# Side-chain swaps in a nanobody against a Streptomyces cupin

A proline on one strand of the target, a cupin domain-containing protein from Streptomyces, lies against both CDR1 and CDR3 of the starting nanobody. All structures and outcomes here come from a structural model and, though plausible, remain untested by experiment.

Target sequence: MTTDIARLVQAQRFEPVGHHDVGPVHLFGGERYDGAVTVALSHYLPGGRADMSPVPAETLYLVLTGTLTLTDADGRTETLNTLDGARLTSGTPRSVENRTNLPASMLVIRPNPAAPNPAAPSAGTPDVRP

Starting nanobody: QVQLQESGGGLVQTGGSLRLSCKASGRTSNIQVMAWSRQAPGKQREFVASIKFGDGKTYYSGSVKGRFTVSRDNAKETVYLQMNDLKPEDSAVYYCAAFGLSLSGDPNDKLEYWGRGTQVTVSS

Predicted starting complex, target first:
């Protein structure tokens, strides 16, 4: 039995395109991570934003601290307060902005395409009768 | 990797129409969504439209909804943007983009590619 612990002080930062004054880290993710689900923690400085772009997979947002504004392609907004969440289906365009004078933080949770597919047959072996 | 090539831009009168094309080549199998964005001089790049590969669902910014149509051909390596009832405010460089999930183990980052853009100019 294996338990994987994510320590924020050791978490790796990364730099997504189209993000401004946003500091994301991998809690469960990054190179060589093979779990079924990824979790990033994104820190939004006041005025920080992610530009409008489609999410490439089903995405869950969960605001941990502060308040973030989620905007859809039609310009309609939803305010996500602390412990509010949003589910975006794959392909949904969105932008995210911290319109407040306080920092905010949010989890970003997605399926991991690098995870082994439990429905797929074993690689490299022809399928013979079970 | 993926290369994206836009075509079809040009000069058109107000009320006219243009059709942009974007051909994706290279390693395209992980692309989930293709999109159009545009940037006018002195302004930030803005989302225009997108199409999801799996089910063909489309999305539009409010500024173009009802006038622009994004579509994908049967080969699924080319997307189009049909632009009708063009206005001077639509003048911009139009960029094609492709978004997918990384297979290299960083699924929080998008697999993201951008074309070089095509100029659309709408005269008064």
């Amino acid at each position: 039995m294996t338990t994987d612990i994510a320590r924020l002080v050791q978490a790796q930062r990364f730099e997504p395109v189209g993000h401004h004054d946003v500091g994301p880290v991998h809690l469960f993710g990054g190179e060589r991570y093979d779990g079924a689900v990824t979790v990033a923690l994104s820190h939004y400085l006041p005025g920080g934003r992610a530009d409008m772009s489609p999410v490439p997979a089903e995405t869950l947002y969960l605001v941990l601290t502060g308040t973030l504004t989620l905007t859809d392609a039609d310009g309609r907004t939803e305010t996500l307060n602390t412990l509010d969440g949003a589910r975006l289906t794959s392909g949904t365009p969105r932008s995210v902005e911290n319109r407040t004078n306080l920092p905010a933080s949010m989890l970003v949770i997605r399926p991991n395409p690098a995870a082994p597919n439990p429905a797929a047959p074993s690689a490299g072996t022809p399928d013979v009768r079970p | 990797q993926v290369q994206l090539q836009e075509s079809g831009g040009g000069l058109v009168q107000t009320g006219g129409s243009l059709r942009l094309s974007c051909k994706a080549s290279g390693r395209t199998s992980n692309i989930q969504v293709m999109a159009w964005s545009r940037q006018a001089p002195g302004k930030q790049r803005e989302f225009v439209a997108s199409i999801k590969f799996g089910d063909g669902k489309t999305y539009y910014s409010g500024s173009v909804k009802g006038r622009f149509t994004v579509s994908r051909d049967n080969a699924k390596e080319t997307v189009y943007l049909q632009m009708n009832d063009l206005k001077p405010e639509d003048s911009a460089v139009y960029y094609c983009a492709a978004f997918g999930l990384s297979l290299s183990g960083d699924p929080n980052d998008k697999l993201e590619y951008w074309g070089r853009g095509t100029q659309v100019t709408v005269s008064s």

Numbering is sequential along each chain, not by an antibody scheme. The proline is target Pro54, met by binder Val33 and Phe99. Nearby, binder Phe47 rests on target Met52, Ala73 and Pro93, and binder Lys65 forms a salt bridge with target Asp74. Each trial is built on and compared with the reference, the best design so far.

## The CDR2 face and the end of CDR3

Trial 1 combines Y59R and D109N and is predicted to be severely damaging. Binder Tyr59 lies across target Gly91, Thr92 and Pro93, while binder Asp109 has no lasting contact. The variant cannot be placed on the target with confidence. Losing a flat ring from this surface is a plausible cause, but the swaps are not separated.

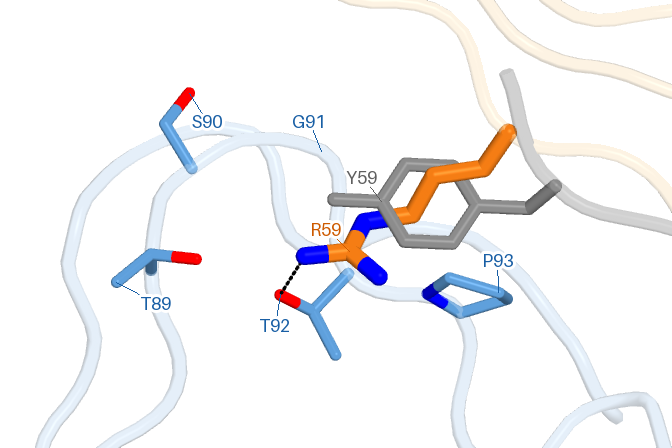
Y59R beside target Gly91, Thr92 and Pro93, with the old side chain gray, the new one orange and target residues blue. In every panel, a dashed line is a polar contact in that particular model; some don't hold up in repeat predictions, and the text doesn't count them.

In trial 2, K110Y is predicted to stabilize the complex. The binder's lysine has no consistent partner, whereas tyrosine packs against target Pro56, whose nonpolar ring probably suits it better. The backbone of binder Pro107 also gains a hydrogen bond to target His26. This design becomes the reference.

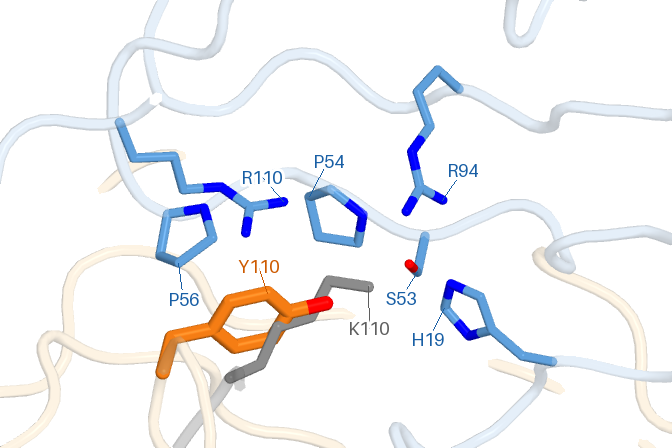
K110Y among target Pro54, Pro56 and Arg110.

## CDR3 across the prolines and beside His26

Trial 3 pairs F99L with G100R, which is predicted to destabilize the complex. Binder Phe99 covers target Ser53 and Pro54; leucine keeps Pro54 but trades Ser53 for Pro56. Arginine finds no stable partner where glycine grazed Pro56, and binder Lys52 loses its hydrogen bond to the backbone of target Ser90. Either the missing ring or the unpaired charge could be responsible.

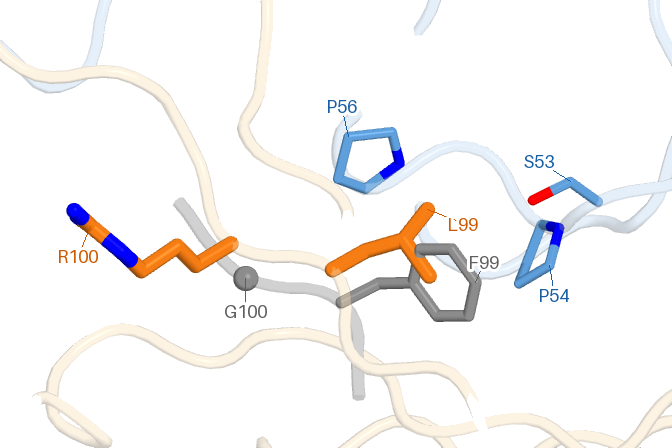
F99L and G100R near target Ser53, Pro54 and Pro56.

The swaps of trial 4, F99Y and P107N, are predicted to be advantageous. Binder Tyr99 preserves the packing on target Ser53 and Pro54. Binder Asn107 retains proline's backbone bond to target His26, adds packing on Gln12 and hydrogen-bonds to the backbone of Arg13. The new contacts point to the asparagine, although its share is not isolated. Both swaps enter the reference.

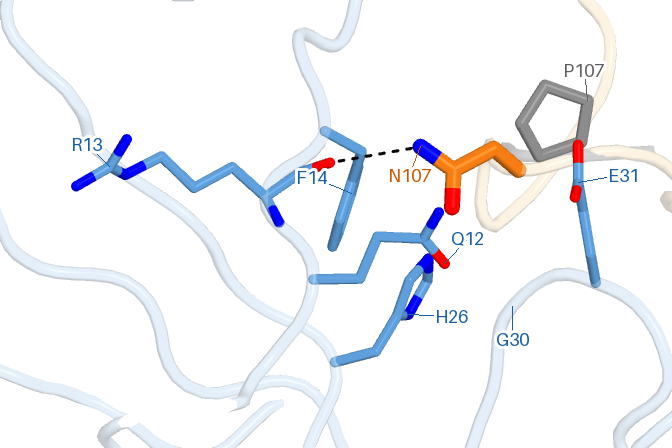
P107N near target Gln12, Arg13 and His26.

Trial 5 introduces K52P and L101P, and the pair is predicted to be tolerated, with little net change. Binder Pro52 still packs on target Ser90 but lacks lysine's hydrogen bond. Binder Pro101 keeps target Pro113 while giving up leucine's contacts with Pro56 and Ala57. Binder Tyr99 loses target Ser53, but extra packing by binder Val33 and Phe47 may compensate. The reference stands.

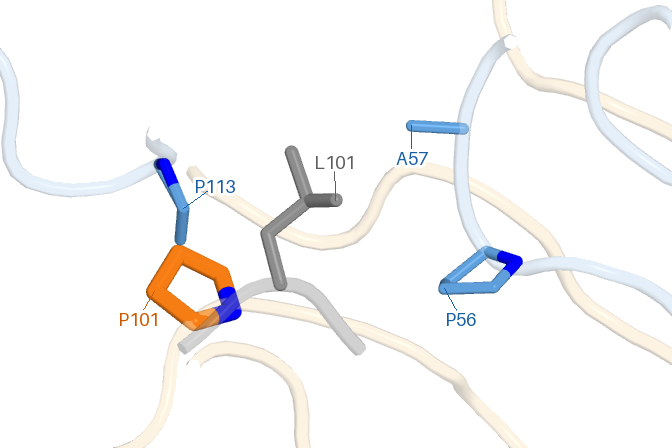
L101P beside target Pro56, Ala57 and Pro113.

S104V, in trial 6, is predicted to be neutral and is not retained. The binder's serine only brushes target Ala114, and valine brushes Ala114 and Glu31. The position seems too peripheral for a small nonpolar group to matter.

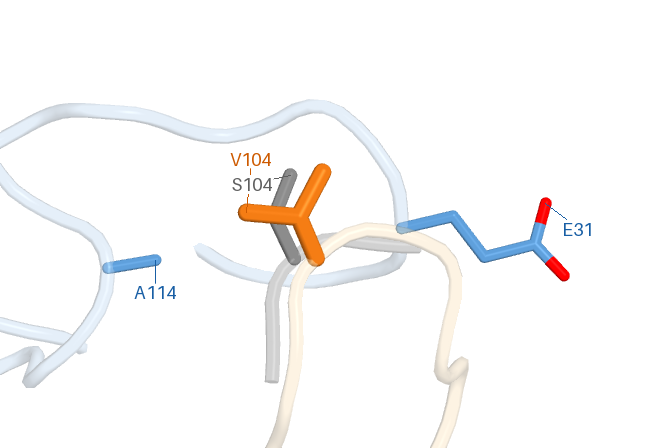
S104V near target Glu31 and Ala114.

Trial 7 joins L101P with Y110I and is predicted to stabilize the complex. Binder Pro101 again keeps only target Pro113. Binder Ile110 holds target Pro56 but drops the contact that tyrosine makes with target Arg110 in the reference. Fewer contacts do not explain a gain; a stiffer loop with a more compact side chain may fit better. Both swaps are carried forward.

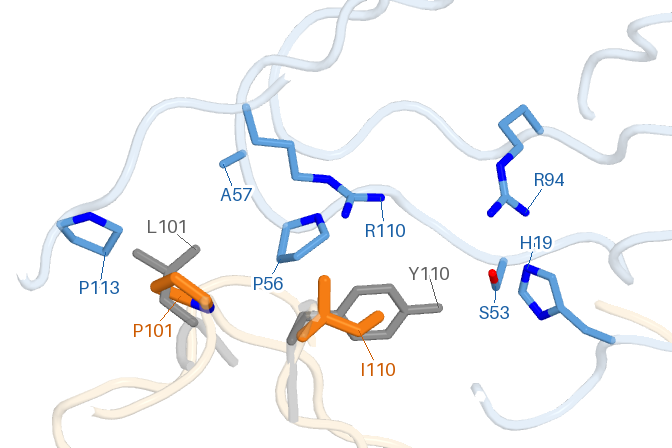
Y110I and L101P near target Pro56, Ala57, Arg110 and Pro113.

## CDR3 around Gln12, Glu31 and Arg110

Trial 8 makes the reversion N107P alone and is predicted to be highly damaging. In the reference, binder Asn107 hydrogen-bonds to target Gln12, His26 and the Arg13 backbone, and packs on Gln12 and Glu31. Proline, which has no hydrogen-bond donor, ends up elsewhere, skimming target Thr38 and Pro111 through Pro113. The backbone bond between binder Gly105 and target Glu31 also breaks, suggesting that asparagine helps anchor this loop.

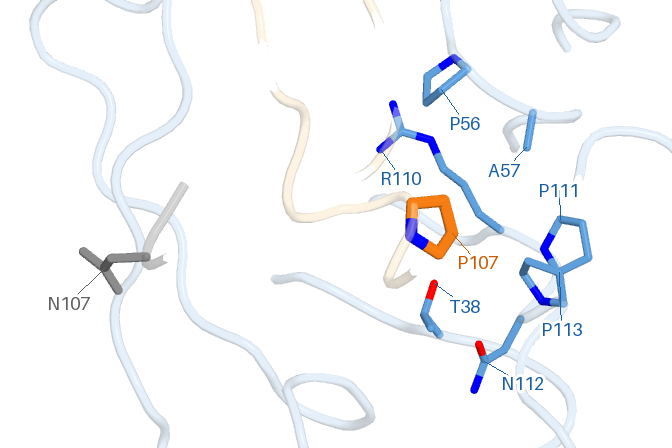
N107P, with the old binder laid onto the new pose, near target Thr38, Pro111, Asn112 and Pro113.

Together, N107P and I110Y in trial 9 are predicted to destabilize the complex. Binder Pro107 gives up asparagine's bonds and only grazes target His26, Gly30 and Glu31. Binder Tyr110 extends beyond target Pro56 to Ala57, Arg110 and Pro113, and bonds to the Pro111 backbone. However, the Gly105 bond is lost, and binder Asp109 leaves its packing on target Phe14 and its salt bridge with target Arg110 for Gly30 and Thr38. The new contacts apparently do not repay these losses.

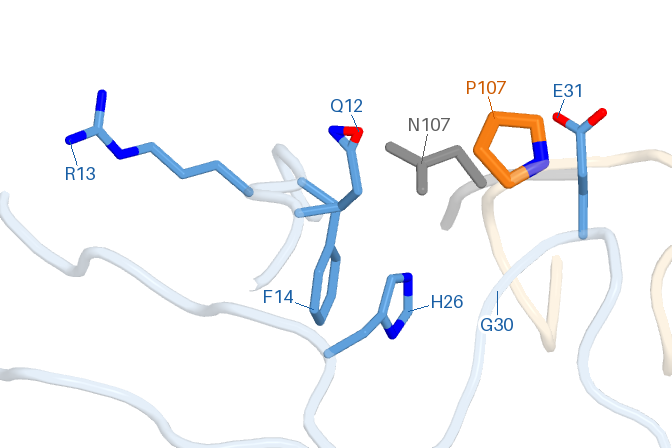
N107P beside target Gln12, Arg13, His26, Gly30 and Glu31.

Trial 10 couples N30G with I110Y and is predicted to be damaging. Binder position 30, in CDR1, has no lasting target contact with either residue. Tyrosine makes the same broad contacts as in trial 9, while binder Tyr99 loses target Ser53, Gly105 its bond to Glu31, and Asn107 its bond to Gln12. The larger ring may displace this version of CDR3, though an indirect effect of the glycine is not excluded.

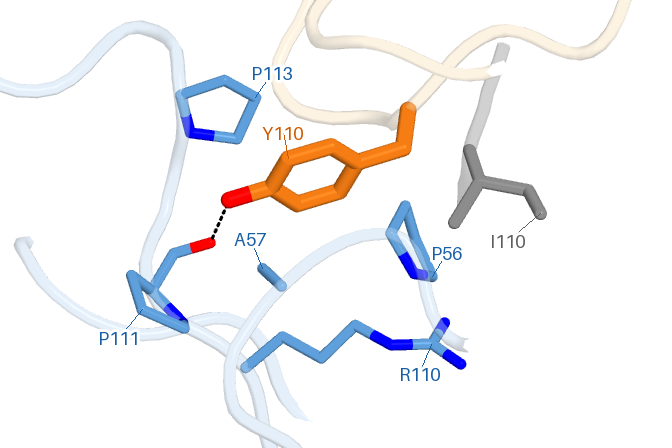
I110Y among target Pro56, Ala57, Arg110, Pro111 and Pro113.

In trial 11, D109L is predicted to destabilize the complex strongly. Leucine cannot reproduce the binder aspartate's salt bridge with target Arg110, and it moves from target Phe14 to His26 and Thr38. Binder Gly105 loses its bond, and Asn107 no longer packs on target Gln12. Although it has no steady contact in the starting design, the aspartate now appears to help position the loop.

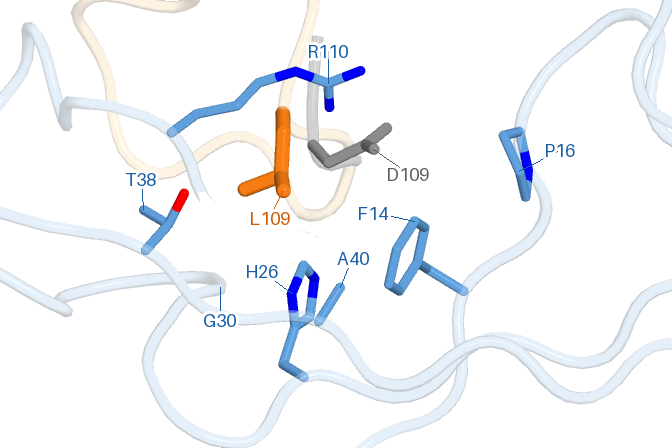
D109L near target Phe14, His26, Thr38 and Arg110.

Trial 12 makes G105Y, which is predicted to be tolerated without benefit. Tyrosine only skims target Glu31 and lacks glycine's backbone bond to it. Binder Ser104 forms a backbone bond with target Arg32 instead, which may offset the loss. The reference is unchanged.

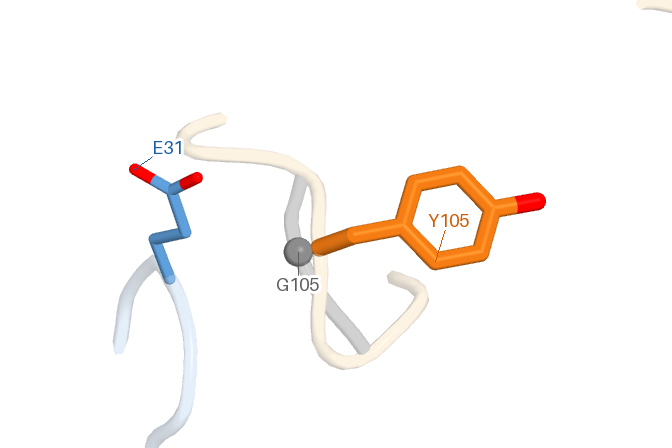
G105Y beside target Glu31.

With S102R and N107P, trial 13 is predicted to be about neutral. Binder Pro107 keeps the His26 bond and Glu31 packing but loses target Gln12 and Arg13. Where serine had no regular partner, binder Arg102 hydrogen-bonds to target Asn112 and the backbones of Gly30 and Tyr33. Since N107P alone is highly damaging in the model, arginine seems to supply a substitute anchor. Neither swap is kept.

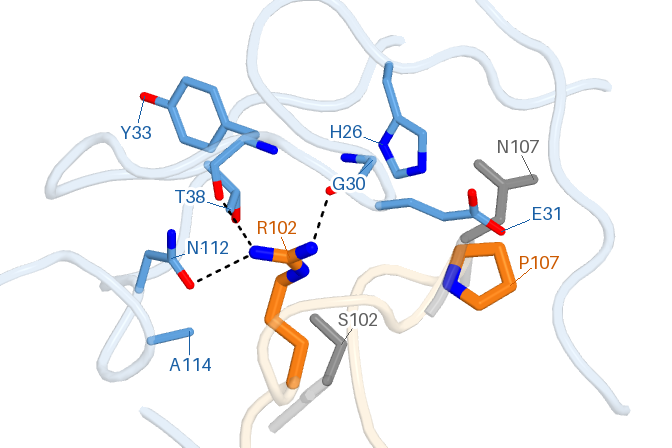
N107P and S102R near target His26, Gly30, Glu31, Tyr33 and Asn112.

## CDR2 and the His26 patch

For trial 14, K52V with N107W, the prediction is severe destabilization. Binder Val52 packs on target Ser90, as lysine does. Binder Trp107 loses all of asparagine's hydrogen bonds and makes only glancing contact with target Phe14, Glu15 and His26, and the Gly105 bond disappears. Modest gains around target Gly91 and Pro54 do not compensate. The bulky indole is the likelier cause, though it is not tested alone.

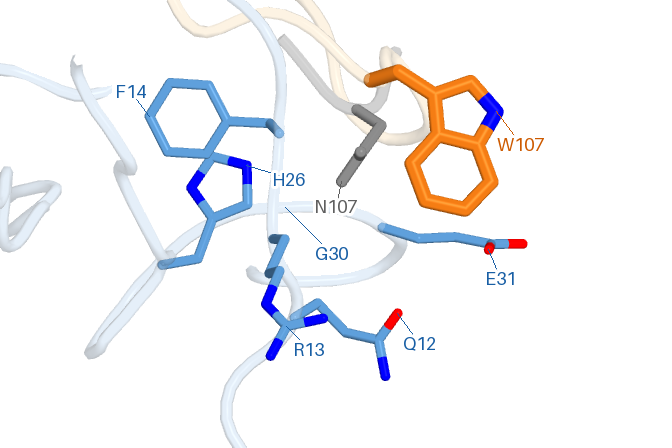
N107W near target Gln12, Arg13, Phe14 and His26.

S50W, in trial 15, is predicted to be very damaging. Binder Ser50 lightly touches target Pro54, Gly91 and Pro93, and with tryptophan the model finds no reliable placement. The serine probably occupies a tight space that cannot hold a large ring.

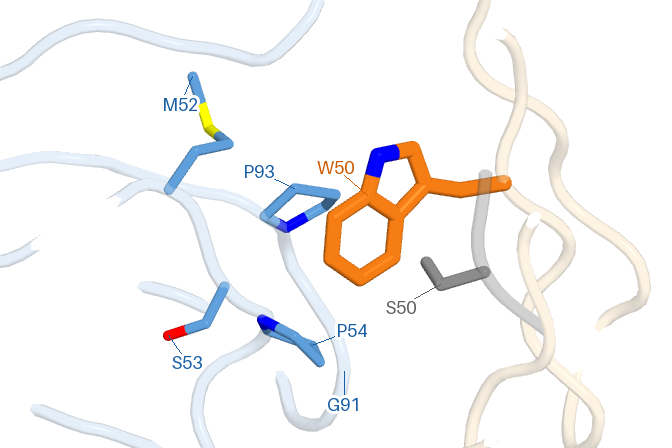
S50W among target Met52, Pro54, Gly91 and Pro93.

## What the target wants from a binder

The best design is that of trial 7, carrying F99Y, L101P, P107N and K110I. It is predicted to form a far more favorable complex than the starting nanobody, with a confidently modelled interface.

Final nanobody: QVQLQESGGGLVQTGGSLRLSCKASGRTSNIQVMAWSRQAPGKQREFVASIKFGDGKTYYSGSVKGRFTVSRDNAKETVYLQMNDLKPEDSAVYYCAAYGPSLSGDNNDILEYWGRGTQVTVSS

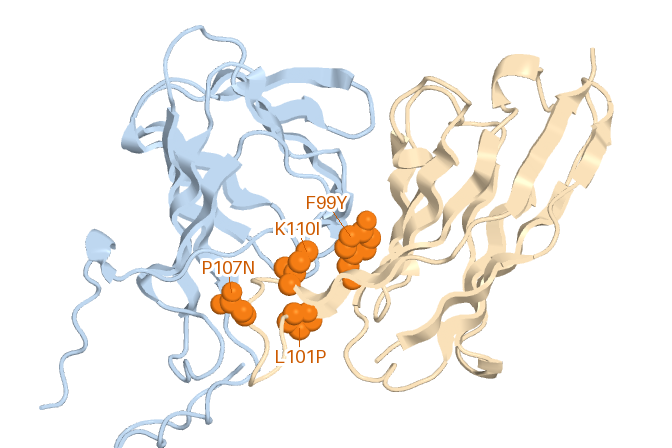
The final complex, with the target pale blue, the binder pale orange and side chains that differ from the start as orange spheres.

The predictions favor nonpolar packing on the target's prolines: binder Val33, Ala35 and an aromatic residue at 99 on Pro54, Phe47 and Tyr59 on Pro93, compact Ile110 on Pro56, and Pro101 on Pro113. Some of these positions, like the salt bridge from binder Lys65 to target Asp74, are never varied, so their individual importance is uncertain.

They also favor polar anchors for CDR3. Binder position 107 suits a small amide that reaches target Gln12 and Arg13 while its backbone holds His26, and position 109 suits an acid facing target Arg110. Arginine at binder position 102 may offer an alternative anchor, while positions 104 and 105 accept the swaps tried.

The predictions argue against bulk at binder position 50, leucine at 109, and proline at 107 in the final loop unless another anchor is supplied. On evidence from paired swaps, they also disfavor tryptophan at 107, arginine at 59 or 100, and a return to tyrosine at 110, despite its wider contacts.